# Mutating a nanobody against a DUF5655 domain-containing protein

The starting design is a nanobody that sits against its target, a DUF5655 domain-containing protein, mainly through its CDR1 and CDR3 loops. All structures and binding effects here are computed predictions, not experimental measurements.

Target: MERAKVLSDIAVKVWEAPKLEKEVLDLYRPNSKGKANYTIDDYPFLSPKSSSYVKEIRKLFDALRKEVLAIDEVVVEEHLKRYIAFKAETNFVDVVPQSKRLRLSLNMPFTEIHDPKEMCEDVSNVGRWGNGDVEIGFSDIKELPYIMNLIRQSFERQMTNEDEE

Starting design: QVQLQESGGGLVQAGGSLRLSCAASGSISRNAWMTWYRQAPGKQREWVATMKNNGTTEYASSVEGRFTLSRDNAKNTVYLQMNSLKPEDTAVYYCNLDGLRDDYWGQGTQVTVSS

Co-folded model of the target and the binder:
């Protein structure tokens, strides 16, 4: 009973103001000429100090982060204005935290990914991304091994430079 | 752009059954979740049940065991089978399609359970 009420309240809150909360954070970001980087606390769904904090999404991100950083010692995490990037030479996976899921973008062509469960969506025509043609929704920790297989494909493509032109 | 159409609402006696349908049309993300909410007069909208894109279902405790989600992927339709209906199930039932970029809502279908 209490869990169902909490889920209903979260769904209504997200439905009524999801875009506003993201845009408000972007608009009211402190003037930080001396600040080089964003931190995890700048993402309202991931920060316990935020009124929009979602504990389940933070747990999911922490598990993903641990696995992605373990791919190779060259991997670095970068906090950007609108997303978290994991990079080798450049970003191979970008993470947009949402209230119910993590939105993942892989920096590889949709035609090159091996995805037998058909979790990936072709977003080459959406426009916002130069190289990120693959999009995935990640909401269940049980999906993590499969999600990591997809992420490793993006990492390995970047590291091997399979473009032989 | 997605359009949702609910159907299957109506008047039924307590203990009866109804099956609600939510048909989605347009360009539907393979990451979309289909969720039922309901709102009784004078009350806040409450979550009822969710069908995730991988077929996993979750139910509010007030309806678990009585309501069942199913889907027909060929028709992009999710069904809510409502059995053992009670007067407290009386509400407008709304279908929601929750994508990674956009939310879509149906206009609702009335379910009335009489004593």
């Amino acid at each position: 009973m209490e869990r169902a009420k909490v889920l209903s309240d979260i769904a209504v809150k997200v439905w009524e103001a999801p875009k506003l909360e993201k845009e408000v954070l972007d608009l009211y970001r402190p003037n930080s000429k001396g600040k080089a980087n964003y931190t995890i606390d700048d993402y309202p769904f991931l920060s316990p100090k935020s009124s929009s904090y979602v504990k389940e999404i933070r747990k999911l991100f922490d598990a993903l982060r641990k696995e992605v950083l373990a791919i190779d010692e060259v991997v670095v995490e970068e906090h950007l204005k609108r997303y978290i990037a994991f990079k080798a030479e450049t970003n191979f996976v970008d993470v947009v935290p949402q209230s119910k899921r993590l939105r993942l973008s892989l920096n590889m062509p949709f035609t090159e990914i091996h995805d037998p469960k058909e979790m990936c969506e072709d977003v080459s025509n959406v426009g916002r991304w130069g190289n990120g043609d693959v999009e995935i929704g990640f909401s269940d920790i049980k999906e993590l091994p499969y999600i990591m297989n997809l992420i490793r494909q993006s990492f390995e493509r970047q590291m091997t430079n399979e473009d032989e032109e | 752009q997605v359009q949702l159409q609910e159907s299957g609402g109506g008047l039924v006696q307590a203990g009866g059954s109804l099956r609600l349908s939510c048909a989605a049309s347009g360009s539907i993300s393979r990451n979309a979740w289909m969720t039922w909410y309901r709102q009784a007069p004078g009350k806040q909208r409450e979550w009822v049940a969710t069908m995730k894109n991988n077929g996993t279902t979750e139910y509010a405790s007030s309806v678990e065991g009585r309501f069942t989600l199913s889907r027909d992927n060929a028709k992009n339709t999710v069904y809510l089978q409502m059995n053992s209906l009670k007067p407290e199930d009386t509400a407008v039932y709304y279908c929601n399609l929750d994508g990674l970029r956009d939310d879509y809502w149906g206009q609702g279908t009335q379910v009335t359970v009489s004593s």

Numbering is sequential along each chain, not by an antibody scheme. The binder's S29, R30 and N31 gather around target E121. In CDR3, D98 pairs with target K100 and R101, while L100 lies against the strands bearing target R103 and E135. Both chains have an R101.

## Design 1: D98→Q

Q: Binder D98 forms salt bridges with target K100 and R101. What happens with glutamine here?

A: The design is predicted to bind worse. The backbone hydrogen bond to target R101 survives, but the salt bridges go and the pose shifts. This basic loop probably favors a negative partner.

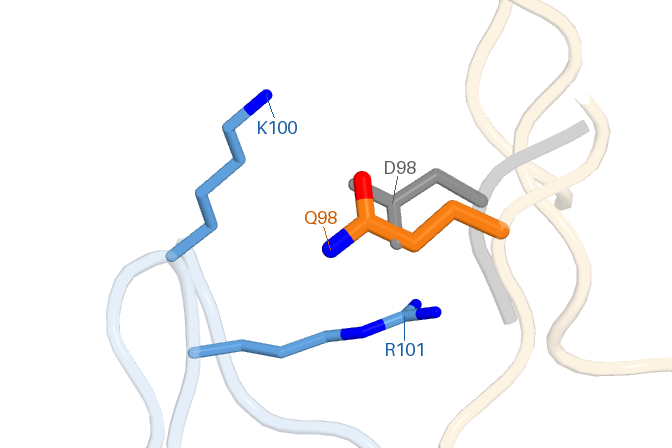
D98→Q beside target K100 and R101, with the old side chain gray, the new one orange and target residues blue. The close-ups each come from a single predicted structure, whose polar contacts are dashed; the discussion ignores those that don't recur across predictions.

## Design 2: S29→L

Q: Binder S29, in CDR1, hydrogen-bonds to target E121. How does leucine compare?

A: It is predicted to weaken binding. Leucine only grazes E121, and although binder N31 gains contacts, they apparently cannot make up for the lost hydroxyl.

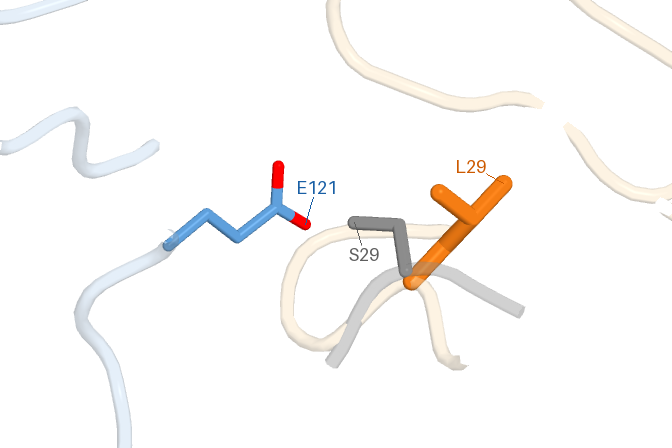
S29→L beside target E121.

## Design 3: G99→R and L100→I

Q: In CDR3, the backbones of G99 and L100 bond to target R101 and Q98 respectively, and L100 rests against target R101, R103, E135 and G137. What do arginine and isoleucine do?

A: Together they are predicted to impair binding severely. No reliable pose emerges, and neither mutation can be singled out.

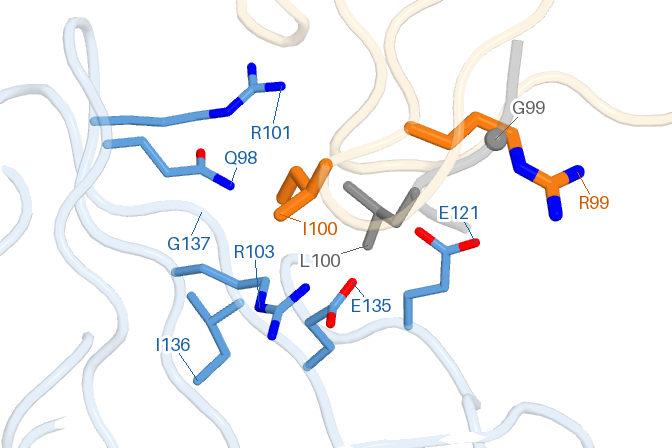
G99→R and L100→I near target Q98, R101, R103 and E135.

## Design 4: S29→G and L100→F

Q: Binder S29 bonds to target E121, and binder L100 lies against the strands. What if they become glycine and phenylalanine?

A: This is expected to be a much weaker binder, and its placement is uncertain. The missing hydroxyl, the bulky ring or both could be responsible.

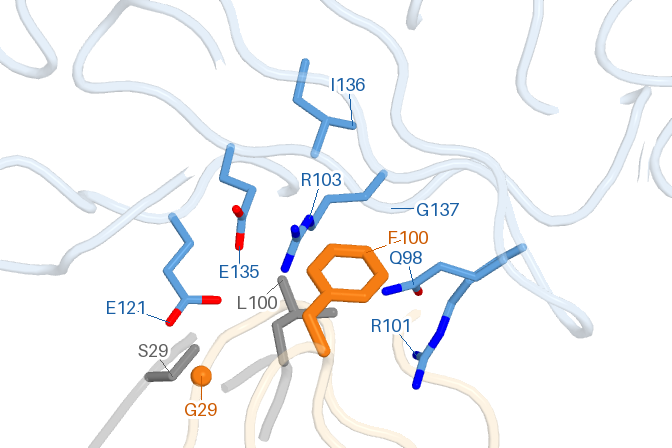
S29→G and L100→F near target R101, R103, E121 and E135.

## Design 5: A32→S

Q: Binder A32, in CDR1, has no consistent target contact. Does serine make a difference?

A: Predicted binding is about the same, so alanine stays. Serine merely brushes target R101, and a new bond from binder R101 to the target G127 backbone brings no evident benefit.

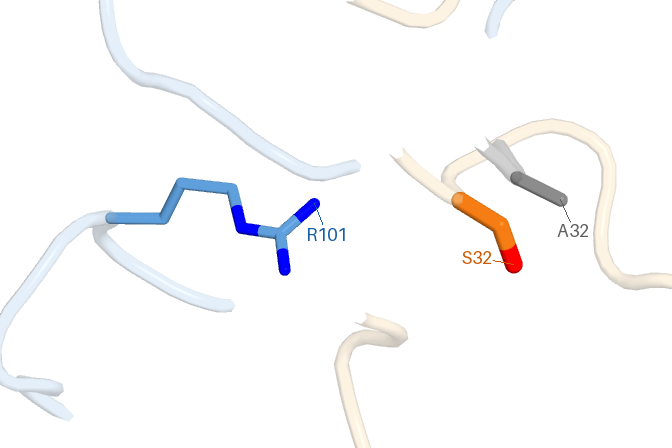
A32→S beside target R101.

## Design 6: L100→D

Q: Binder L100 touches target R101 and R103 as well as E135. How does aspartate fare?

A: The design is predicted to bind far worse, with no dependable pose. Despite the nearby arginines, this position may need leucine's nonpolar packing, and E135 could repel an acid.

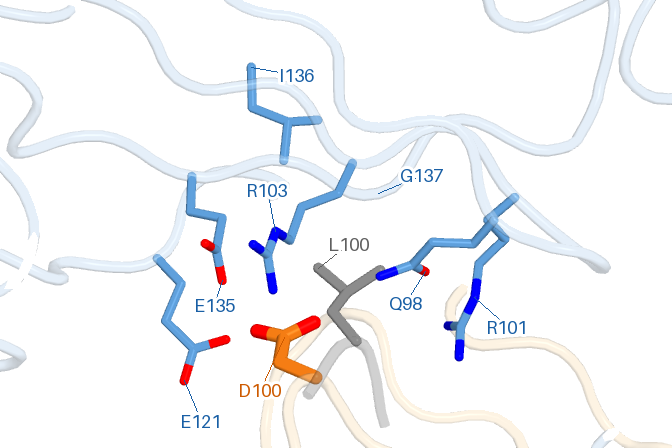
L100→D overlaid on the earlier pose, near target R101, R103 and E135.

## Design 7: N31→F

Q: Binder N31, in CDR1, hydrogen-bonds to target R101, E121 and the G137 backbone. What does phenylalanine do?

A: It is predicted to weaken binding greatly. The nanobody cannot be placed reliably, plausibly because a large ring cannot reproduce the small amide's hydrogen bonds.

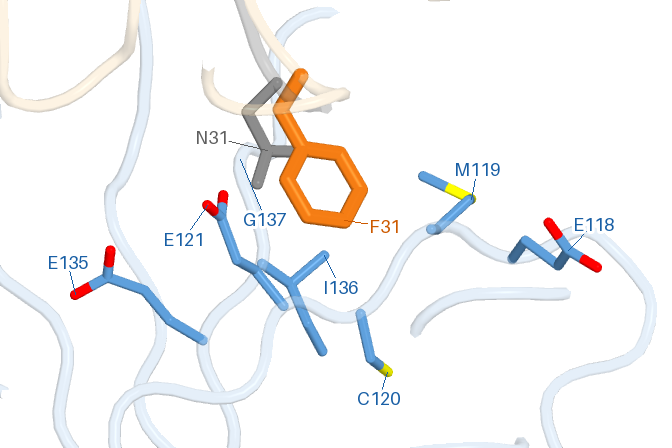
N31→F overlaid on the earlier pose, near target M119, E121 and G137.

## Design 8: R101→K

Q: Binder R101, in CDR3, touches target V126 and forms a salt bridge with E135, close to the like-charged target R103. What follows from lysine?

A: A much weaker binder is expected, with no trustworthy pose. Lysine keeps the charge, so arginine's reach or flat guanidinium group may matter.

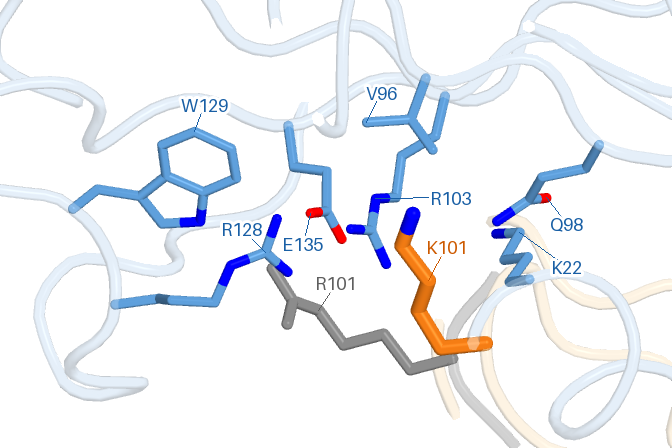
Binder R101→K overlaid on the earlier pose, near target R103, R128 and E135.

## Design 9: L100→E

Q: Binder L100 lies among target R101, R103 and E135. What about glutamate, which is longer than aspartate?

A: This too is predicted to bind far worse, and the pose is unresolved. Extra length does not help, suggesting that acids are poor substitutes for leucine's hydrocarbon surface.

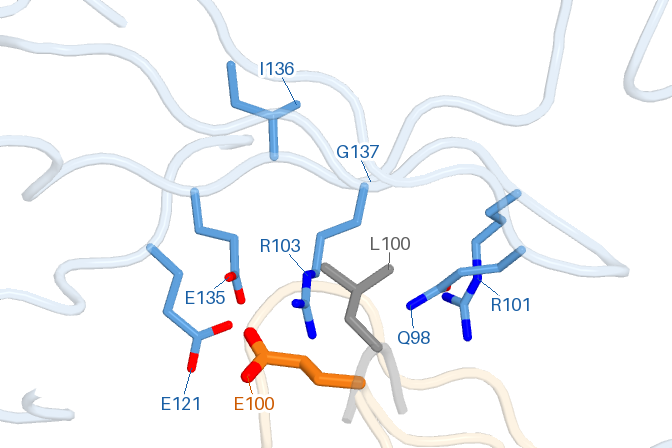
L100→E overlaid on the earlier pose, near target R101, R103 and E135.

## Design 10: R30→N

Q: Binder R30, in CDR1, bonds to the backbone of target E118 and C120 and leans on E118 and E121. How does asparagine compare?

A: It is predicted to impair binding. Those bonds persist in a shifted pose and others form, but the packing disappears, which may explain the cost.

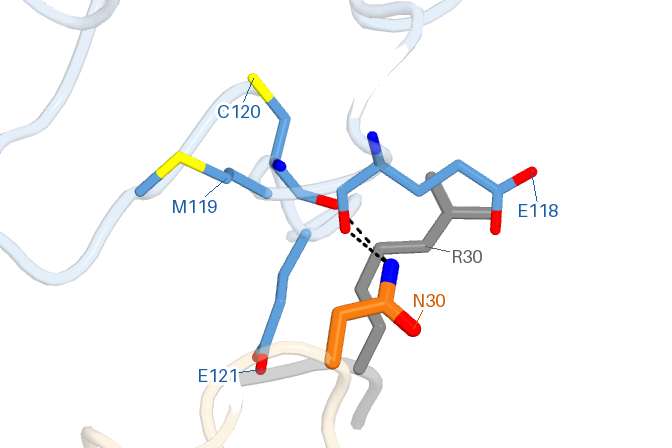
R30→N beside target E118, M119, C120 and E121.

## Design 11: N54→T

Q: Binder N54, in CDR2, only skims E143 on a target helix. What does threonine change?

A: It is predicted to improve binding, making this the best design so far. T54 lightly touches target M119 and E143, and binder N31 gains a bond to the M119 backbone. The benefit may be indirect, since threonine's own contacts hardly explain it.

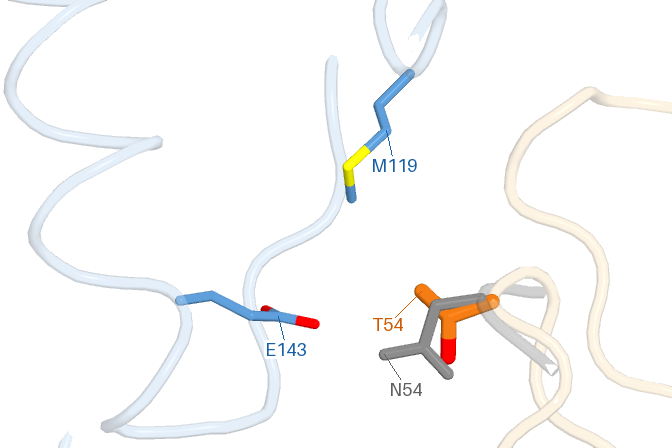
N54→T beside target M119 and E143.

## Design 12: D98→S and L100→S

Q: With T54 carried forward, binder D98 still pairs with target K100 and R101, and binder L100 still covers the strands. What if both become serine?

A: The design is predicted to bind much worse and has no convincing pose. Losing charge and losing nonpolar bulk may both contribute.

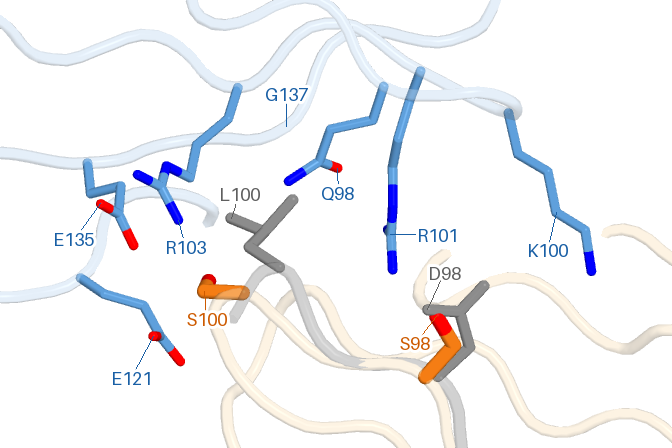
D98→S and L100→S overlaid on the earlier pose, near target K100, R101, R103 and E135.

## Design 13: R101→V

Q: Binder R101 now rests against target R103, bonds to the G127 backbone and forms a salt bridge with E135. How does valine fare?

A: A weaker binder is expected. Valine trades those contacts for packing against target R128, and binder D98 loses its bridge to target K100. Arginine's particular shape and bonding seem useful, though the contacts do not explain why lysine costs more than valine.

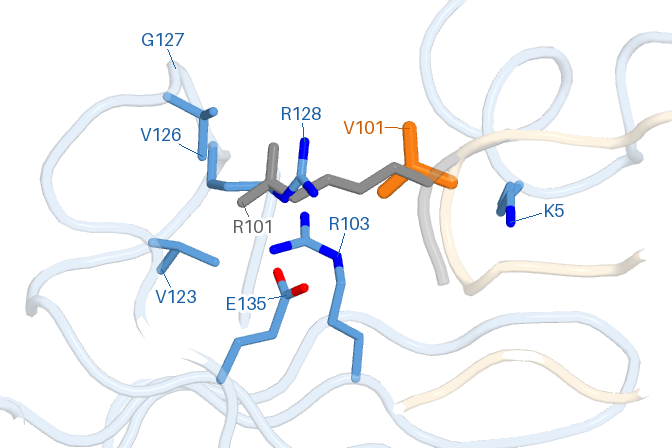
Binder R101→V near target R103, G127, R128 and E135.

## Design 14: W33→I

Q: Binder W33, in CDR1, lies against target K100, R101 and S139. What happens with isoleucine?

A: The mutation is predicted to strengthen binding and joins T54 in the best design so far. I33 still meets K100 and R101, and the pose shifts so that binder K52 bonds to the target S139 backbone, while binder R30 loses its bond to target C120. The smaller side chain may let CDR2 settle closer.

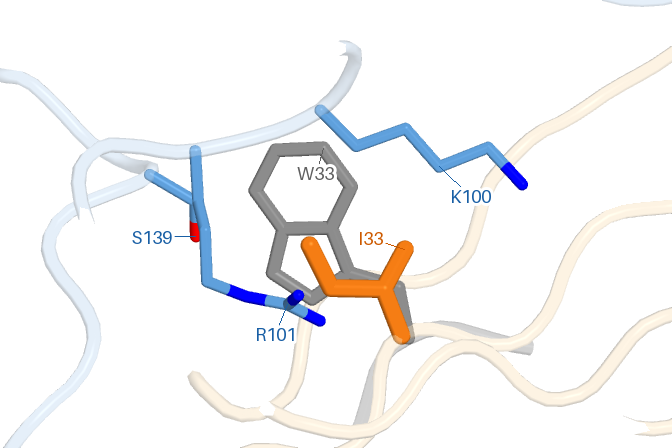
W33→I near target K100, R101 and S139, with the old binder overlaid on the new pose.

## Design 15: R30→L

Q: In the shifted pose, binder R30 rests on target M119. What does leucine do?

A: Predicted binding is essentially unchanged, so arginine stays. Leucine lies against target E118 and M119. Together with the asparagine result, from an earlier pose, this suggests that packing matters more than charge here.

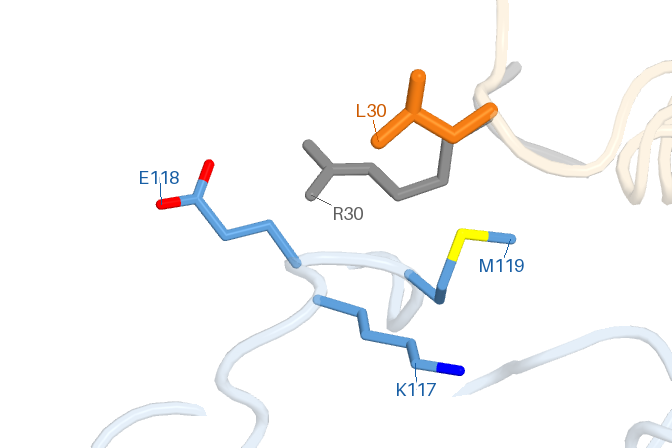
R30→L near target K117, E118 and M119, with the old binder overlaid on the new pose.

## Design 16: I33→V and L100→W

Q: Binder I33 touches target K100 and R101, while binder L100 meets target R101, R103, E121, E135 and I136. How do valine and tryptophan compare?

A: The pair is predicted to impair binding greatly, leaving no reliable pose. Tryptophan may crowd the site, but its effect cannot be separated from valine's.

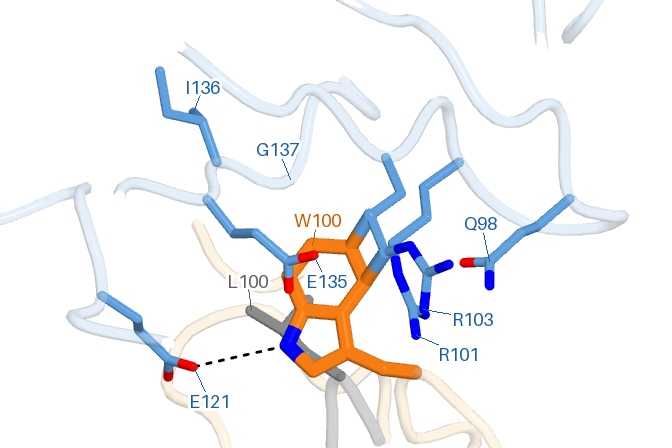
L100→W near target R101, R103, E121 and E135.

## Design 17: N53→P and E58→I

Q: In CDR2, N53 grazes target M119 and S139, and E58 has no lasting target contact. What do proline and isoleucine bring?

A: The design is predicted to bind better, and both mutations are kept. The pose shifts, with P53 brushing target M119, S139 and E143 and I58 still making no regular contact. These contacts do not explain the gain. Proline might stiffen the loop, but either mutation could be responsible.

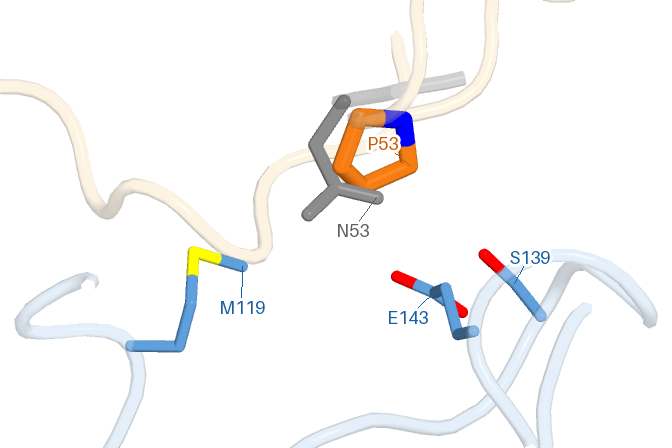
N53→P near target M119, S139 and E143, with the old binder overlaid on the new pose.

## The final design: W33→I, N53→P, N54→T and E58→I

Design 17 is the best overall and is predicted to bind far better than the start, with a confidently modelled interface.

Final design: QVQLQESGGGLVQAGGSLRLSCAASGSISRNAIMTWYRQAPGKQREWVATMKPTGTTIYASSVEGRFTLSRDNAKNTVYLQMNSLKPEDTAVYYCNLDGLRDDYWGQGTQVTVSS

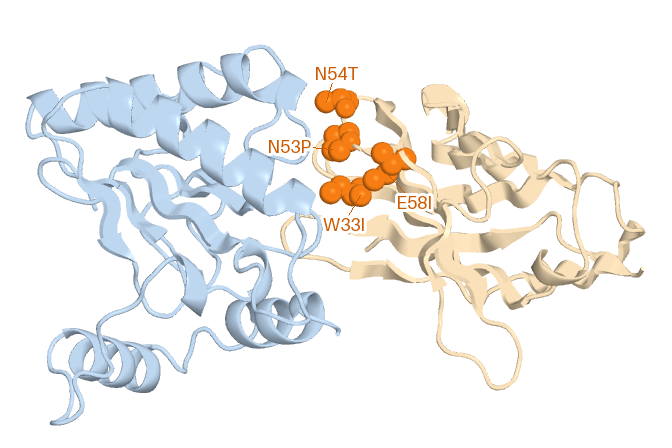
The final complex, with the target pale blue, the binder pale orange and side chains that differ from the start as orange spheres.

## What this target wants from a binder

In CDR3, the predictions favor an acid at 98 for target K100 and R101, leucine at 100 against the strands, and arginine at 101 for target E135. In CDR1, they favor small hydrogen-bonding side chains at 29 and 31 for target E121, a residue able to pack at 30, and isoleucine over tryptophan at 33.

CDR2 also carries the final modelled interface: binder K52 pairs with target E56, and binder T54 and T56 bond to target D140. Proline at 53 and isoleucine at 58 are supported only as a pair. Polar groups on binder T35, Y37 and N96 hold target K100.

The predictions argue against neutralizing binder D98, putting bulky nonpolar groups at 29 or 31, or shortening binder R101, even to lysine. Binder L100 looks best left alone, since every design that replaces it, singly with an acid or alongside another mutation, is predicted to bind far worse.